Client: The target is a tail assembly chaperone from Pseudonocardiaceae, possibly just one domain of it: MARLDKSALLKRQRADKTAEVDLGEGTVTVRGLTRGEVTQARAAARGGGREVQIHAVENHFIAAGMVDPVMTAAEVAEWLENAPAGDGVAVMEAIQELSGMAEGAQKSGVPRT

The starting nanobody, numbered sequentially along its chain, is: QVQLVESGGGLVQPGGSLRLSCAASGIDSPFYTMGWYRQAPGKQRELVARSSSGSSIKYADSVKGRFTISRDNDKSTVYLQMNSLKPEDTAVYYCNIAYNLLAPDDEYASWGQGTQVTVSS

Backbone model:
């Protein structure tokens, strides 16, 4: 079993895996996010009310994961406002899967009764 | 805040079936995941099944082939069909919803109060 040296480990700062997402009339290409990128998307949620914070995280997360086309968070917000809801969901899920945030990646907590 | 209403628990003999329901209200985004977790006395809570608002579904290995999660997006409701129940399925089952990107600290996640499922002769 090969060991990763420091140089190889540091080289993996950005996820290399991409996926194409079929939106019917064409495809977009996405990639996974690093921990730093996830943190930055969550930091964008500061301020505003609950709904604004949720949407800000979502827009920044998707923007960070878009490879082709490249989009800003503001462009993602505009796109999601006008697109079929299923398109945004498909894109978000692909990015989450590539980021290791799908199935089993979420932290679980059950409040005591 | 999202509110969750669970139903469908109860007492059943081994080999029996139950169907759990969880209806959510107050959802602020289409990017969410709903699911079921369970906790038996003296054990840690474990994932049973979850379903995103899209097409992503995950089951715990211990329930694959016996339990089926499904959703009615129009009613924001998730169901868990539990077939071939075993005594080891006895637990409190909790419904959960989280927005897909916000959940390491569950500030925006919501949990139901839980419904007891008991599988006993």
């Amino acid at each position: 079993m090969a060991r990763l040296d420091k140089s190889a480990l540091l080289k993996r700062q950005r996820a290399d895996k991409t996926a194409e997402v079929d939106l019917g009339e064409g495809t977009v290409t996405v990639r996974g996010l690093t921990r730093g990128e996830v943190t930055q998307a969550r930091a964008a949620a500061r301020g505003g009310g609950r709904e604004v914070q949720i949407h800000a995280v979502e827009n920044h997360f998707i923007a960070a994961g878009m490879v082709d086309p490249v989009m800003t968070a503001a462009e993602v917000a505009e796109w999601l406002e006008n697109a079929p809801a299923g398109d945004g969901v498909a894109v978000m899920e692909a990015i989450q899967e590539l980021s290791g945030m799908a199935e089993g990646a979420q932290k679980s907590g059950v409040p005591r009764t | 805040q999202v509110q969750l209403v669970e139903s469908g628990g109860g007492l059943v003999q081994p080999g029996g079936s139950l169907r759990l329901s969880c209806a959510a209200s107050g959802i602020d985004s289409p990017f969410y995941t709903m699911g079921w977790y369970r906790q038996a006395p003296g054990k840690q809570r474990e994932l049973v099944a979850r379903s995103s608002s899209g097409s992503s579904i995950k089951y715990a290995d211990s329930v694959k082939g016996r339990f089926t999660i499904s959703r009615d997006n129009d009613k924001s409701t998730v169901y868990l069909q539990m077939n071939s129940l075993k005594p080891e399925d006895t637990a409190v089952y909790y419904c959960n919803i989280a927005y897909n990107l916000l959940a390491p600290d569950d500030e925006y996640a919501s949990w139901g109060q839980g419904t007891q499922v008991t599988v006993s002769s």

Consultant: Every structure and effect we discuss is a computed prediction, and none rests on a binding measurement.

Client: What does Pro30Arg do in the nanobody's CDR1 loop?

Consultant: It lowers predicted affinity. A compact, rigid ring gives way to a long, positively charged side chain. Neither the starting design nor the mutant can be placed reliably on the target, so no contact explains the drop. The starting sequence remains our working design.

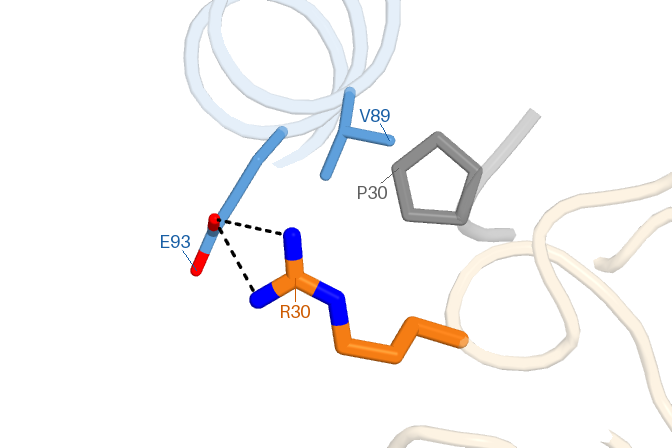
Pro30Arg near target Val89 and Glu93, with the old binder laid onto the new pose, the old side chain gray, the new one orange and target residues blue. Throughout, dashed lines are the polar contacts of just the one model drawn; the text goes by what most predictions agree on, which may be fewer bonds.

Client: And Ser29Tyr, next door?

Consultant: Predicted affinity is lower here too, so Ser29 stays. Tyrosine keeps a hydroxyl but carries it on a bulky aromatic ring. With the binding position uncertain before and after, I can't say what that ring meets.

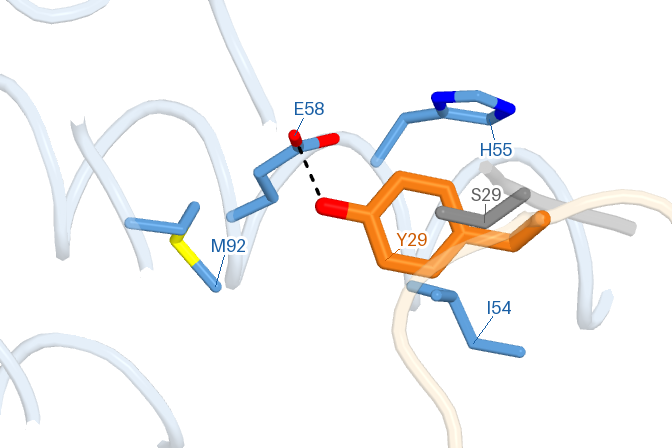
Ser29Tyr with target Ile54, His55, Glu58 and Met92.

Client: How about Tyr99Glu in CDR3?

Consultant: The mutant has lower predicted affinity and is set aside. It exchanges an aromatic surface for a negative charge. The ring may be useful, but neither version docks convincingly enough to show how.

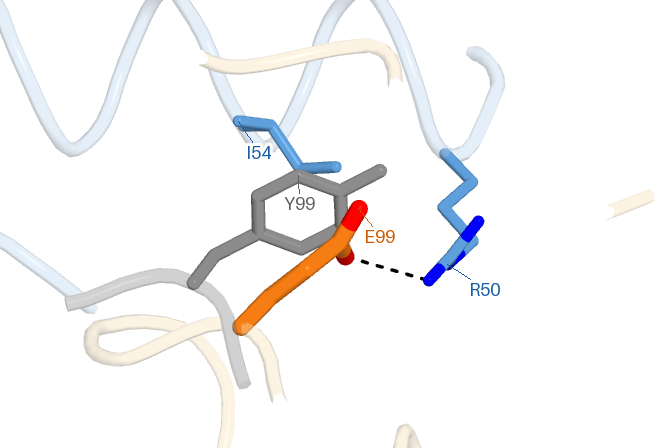
Tyr99Glu beside target Arg50 and Ile54.

Client: What happens with Ser52Ala in CDR2?

Consultant: Predicted affinity falls. Alanine is essentially serine without its hydroxyl, which suggests that this small hydrogen-bonding group matters. The placement is still too uncertain to identify a partner. We keep the serine.

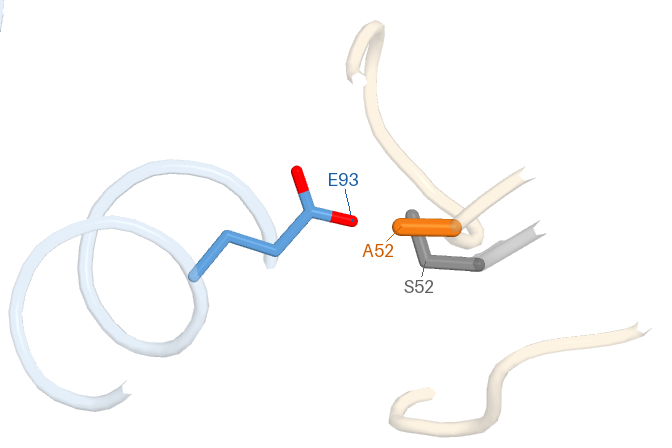
Ser52Ala next to target Glu93.

Client: And Gly54Asp in the same loop?

Consultant: That also comes out lower in predicted affinity, and the glycine is retained. Aspartate adds charge and restricts a backbone that glycine leaves free to turn tightly. Either could be costly, but there is no dependable complex to check against.

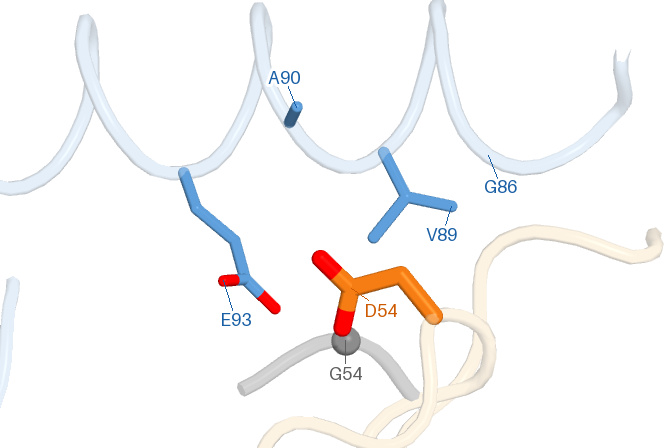
Gly54Asp with target Gly86, Val89, Ala90 and Glu93.

Client: Suppose Phe31Tyr in CDR1 is combined with Ser55Ile in CDR2?

Consultant: Together they lower predicted affinity, so neither is carried forward. One adds a hydroxyl to a nonpolar ring, and the other replaces a small polar residue with a branched, greasy one. The interface stays unresolved, and the loss can't be assigned to either alone.

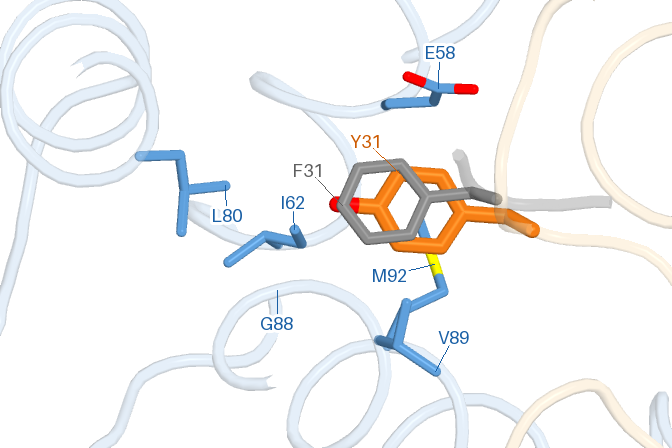
Phe31Tyr among target Glu58, Ile62, Leu80, Gly88, Val89 and Met92.

Client: What about Leu101Lys in CDR3?

Consultant: Predicted affinity is lower than the working design's, which keeps its leucine. Lysine ends in a charge that is expensive to bury. That would matter if this position faces a nonpolar surface, though these uncertain models can't establish it.

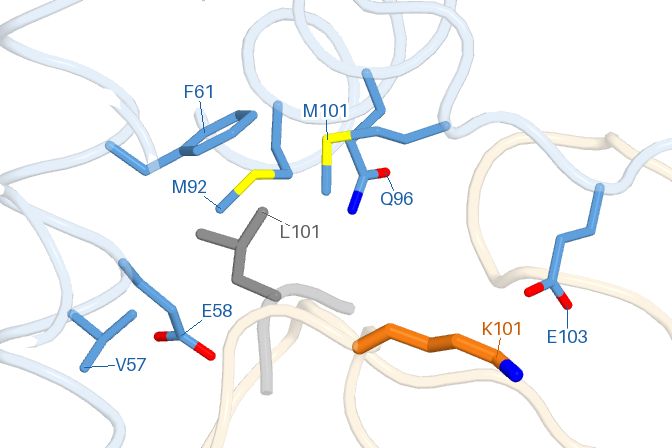
Leu101Lys among target Val57, Glu58, Phe61, Met92, Gln96, Met101 and Glu103.

Client: Back in CDR1, how does Pro30Leu fare?

Consultant: Predicted affinity is about the same, so we stay with proline. Since leucine is tolerated and arginine is not, the position may prefer a nonpolar residue without needing the proline ring itself. There are no trustworthy contacts to support that inference yet.

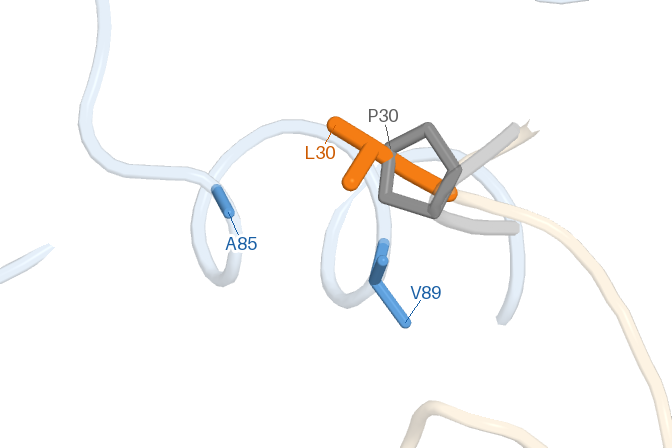
Pro30Leu near target Ala85 and Val89.

Client: And Ser29Lys?

Consultant: It gives lower predicted affinity and is dropped. Lysine and tyrosine differ chemically, but both are much larger than serine, so space at this position may be limited. The nanobody still has no well-defined place on the target.

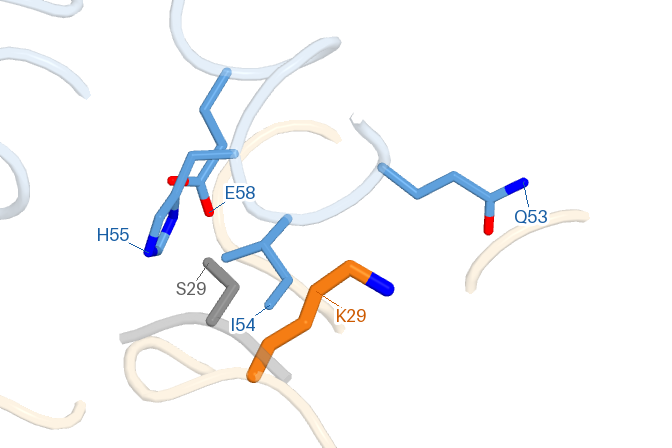
Ser29Lys with target Gln53, Ile54, His55 and Glu58.

Client: What does Ile57Arg do in CDR2?

Consultant: It leaves predicted affinity essentially unchanged and isn't adopted. Indifference to a swap from nonpolar to charged would fit a side chain that points toward solvent, although the orientation of both complexes is in doubt.

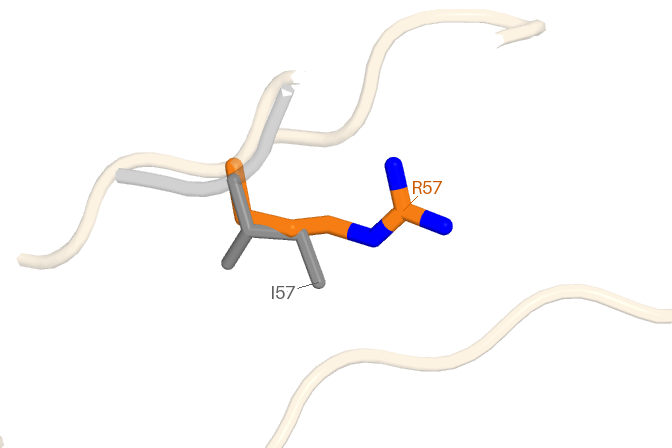
Ile57Arg, with no target residue close enough to be drawn.

Client: How about changing the nanobody's Arg50 to tyrosine, Arg50Tyr?

Consultant: Predicted affinity goes down, so the arginine remains. This CDR2 mutation removes a positive charge and a versatile hydrogen-bond donor. Without a credible binding mode on either side, the cause is open.

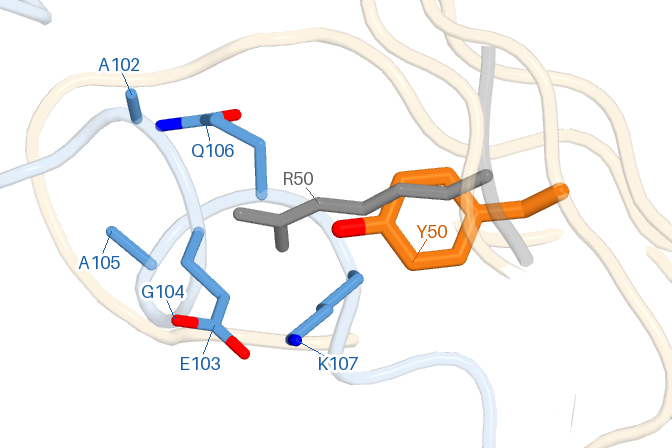
Binder mutation Arg50Tyr beside the target stretch from Ala102 to Lys107.

Client: And Asn100Asp in CDR3?

Consultant: There is no appreciable change in predicted affinity. The side chain keeps nearly the same shape while gaining a negative charge, and the docking remains ambiguous. We continue with the starting sequence.

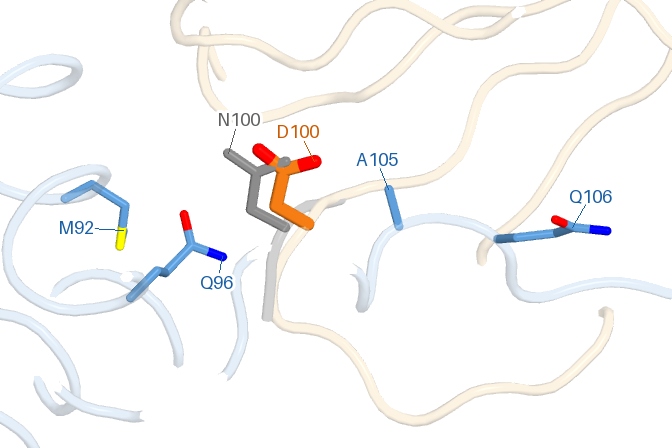
Asn100Asp with target Met92, Gln96, Ala105 and Gln106.

Client: What comes of Asp28Arg in CDR1?

Consultant: Predicted affinity stays about level, so the mutation isn't kept. This mutant does have a definable interface, which the working design lacks. Its Arg28 rests against target Glu51, and the backbone at that position hydrogen-bonds to target His55. No salt bridge appears with the glutamate, a reminder that neighboring opposite charges don't necessarily pair up.

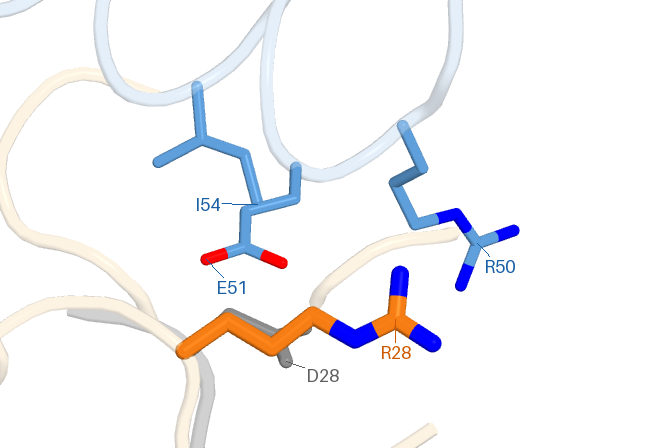
Asp28Arg near target Arg50, Glu51 and Ile54.

Client: What about Asp28Glu together with Ile57Thr?

Consultant: Predicted affinity is higher, and this double mutant becomes the working design. Where the aspartate has no reliable contacts, Glu28 lies against target Arg50 and Ile54 and forms a salt bridge with that arginine. Its backbone hydrogen-bonds to target His55, as Arg28's does. Thr57 has no consistent contact with the target.

Glutamate is one carbon longer than aspartate, so it may offer both the reach and the charge that target Arg50 favors, whereas arginine offers only reach. That is plausible, but neither mutation is tested alone, so the gain belongs to the pair.

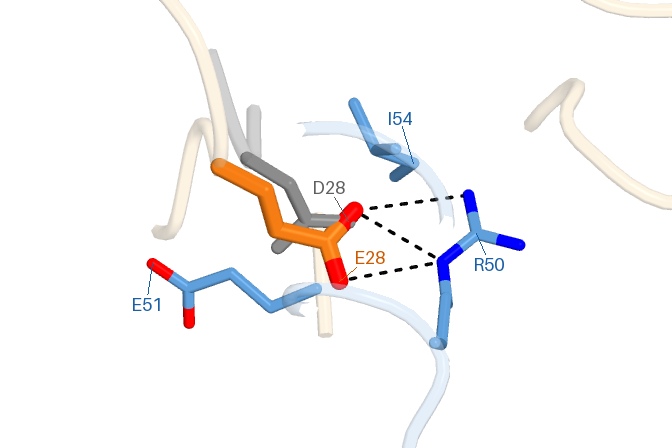
Asp28Glu with target Arg50, Glu51 and Ile54.

Client: On that background, what does Pro104Phe do in CDR3?

Consultant: Predicted affinity is much higher, and we carry the mutation forward. The proline makes no lasting contact, while the phenylalanine just grazes target Arg42, Ala105 and Lys107. Elsewhere, the nanobody's Glu28 gains contact with target Glu51, and its Tyr108 loses a backbone hydrogen bond to target Arg50.

Those modest changes don't account for so large a gain. An aromatic ring can sit well against arginine, and removing proline may let CDR3 settle differently, but both ideas are inferences.

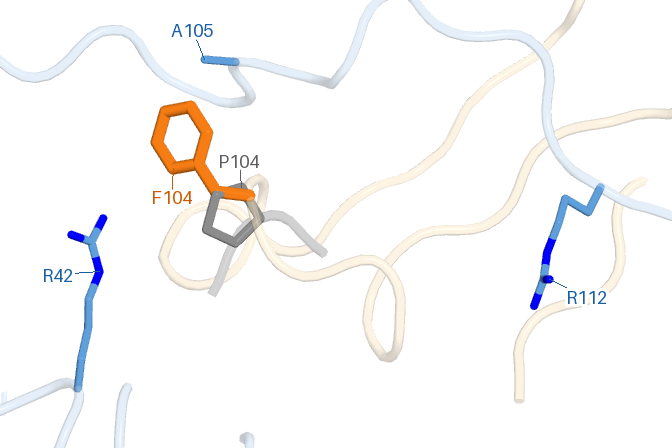
Pro104Phe with target Arg42, Ala105 and Arg112.

Client: And Tyr99Arg in that loop?

Consultant: Predicted affinity is far lower, so Tyr99 stays. In the working design, the tyrosine packs against Ile54 on a target helix. With arginine there, the nanobody no longer finds a dependable position at all. Glutamate at this site also lowers predicted affinity in the starting design, so the likely need is an uncharged surface to cover the isoleucine, which neither charged residue supplies.

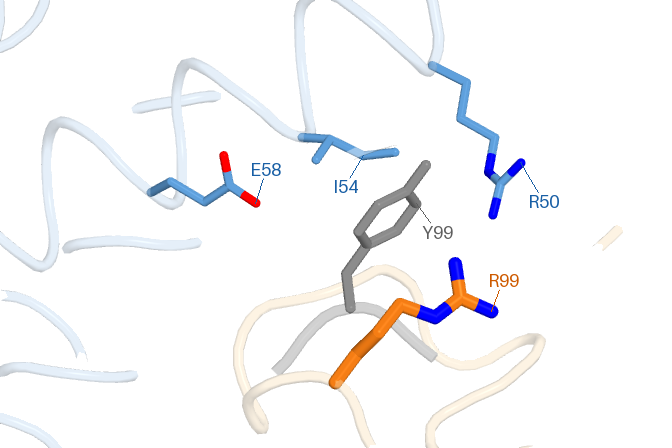
Tyr99Arg near target Arg50, Ile54 and Glu58.

Client: How does Ser56Arg in CDR2 turn out?

Consultant: It raises predicted affinity and joins the working design. The serine only brushes target Glu93. The arginine lies along target Glu93 and Ala102 and makes a salt bridge with target Glu97. A long, positive side chain seems well suited to this acidic helix face, reaching a partner that serine is too short to meet.

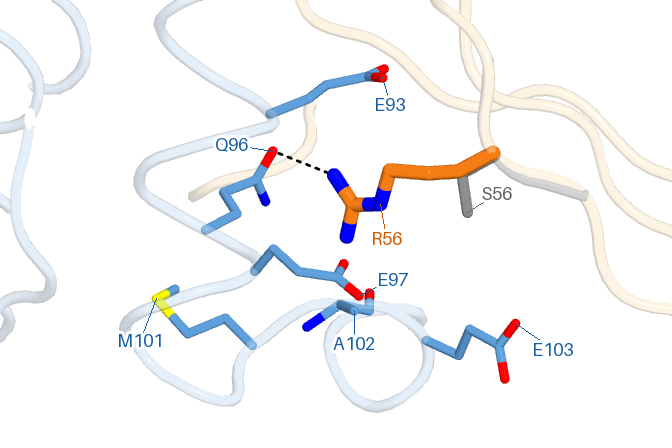
Ser56Arg with target Glu93, Gln96, Glu97, Met101, Ala102 and Glu103.

Client: What does Pro30Arg do in the present working design?

Consultant: It sharply lowers predicted affinity, and the proline is kept. Pro30 makes only light contact with target Val89, yet with arginine the whole placement becomes unreliable. Losing so slight a contact hardly explains that. Given that leucine is tolerated in the starting design, a long, charged side chain may fit poorly beside this nonpolar spot, or disturb the neighboring CDR1 residues.

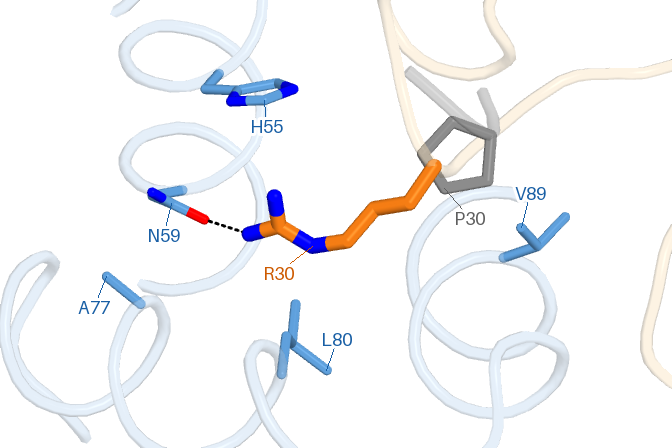
Pro30Arg with target His55, Asn59, Ala77, Leu80 and Val89.

Client: Which design is best overall?

Consultant: The one carrying Asp28Glu, Ser56Arg, Ile57Thr and Pro104Phe. Its predicted affinity is far higher than that of the starting design, and its modelled interface is well defined. Its sequence is: QVQLVESGGGLVQPGGSLRLSCAASGIESPFYTMGWYRQAPGKQRELVARSSSGSRTKYADSVKGRFTISRDNDKSTVYLQMNSLKPEDTAVYYCNIAYNLLAFDDEYASWGQGTQVTVSS

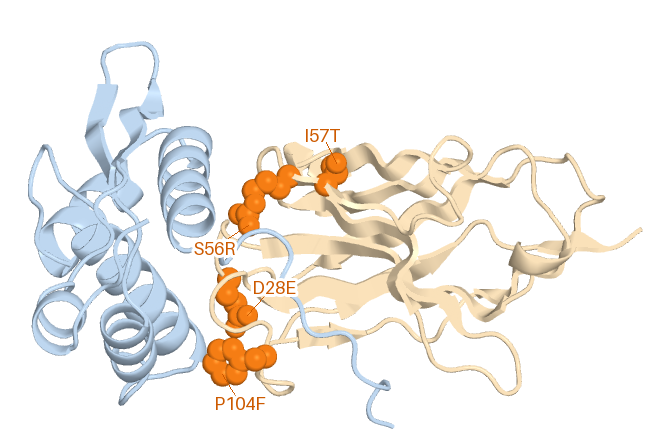
The whole final complex, with the target pale blue, the binder pale orange and the side chains that differ from the start shown as orange spheres.

Client: So what does this target want from a binder?

Consultant: The predictions favor nonpolar side chains against its helices, with polar partners around them. The nanobody's Phe31 nestles among target Glu58, Ile62, Leu80, Gly88, Val89 and Met92, and its Leu101 meets target Val57, Glu58, Phe61 and Met92. Binder Tyr99, Leu102 and Tyr108 cover target Ile54, while the aromatic Phe104 rests on target Arg42 in this final model.

Around that core, they favor long side chains of complementary charge: binder Glu28 for target Arg50, and binder Arg56 for target Glu97. The nanobody's own Arg50 packs against Glu103 in a target loop and hydrogen-bonds to its backbone, which may explain why tyrosine there fares worse.

Small residues have a role as well. Binder Ser29 hydrogen-bonds to target Glu58. Target Glu93 takes hydrogen bonds from binder Ser52 and from the backbone of Gly54 and Ser55, so alanine at 52 would remove a donor, and aspartate at 54 would bring like charges together. These are readings of the final model, since those mutants have no reliable complexes of their own.

On the binder, the predictions argue against charge at positions 30, 99 and 101, bulk at 29, an acid at 54, and losing the hydroxyl at 52 or the arginine at 50. Position 57 looks permissive. Above all, they favor keeping the nonpolar core covered and placing charges where they can reach an opposite charge at its edge.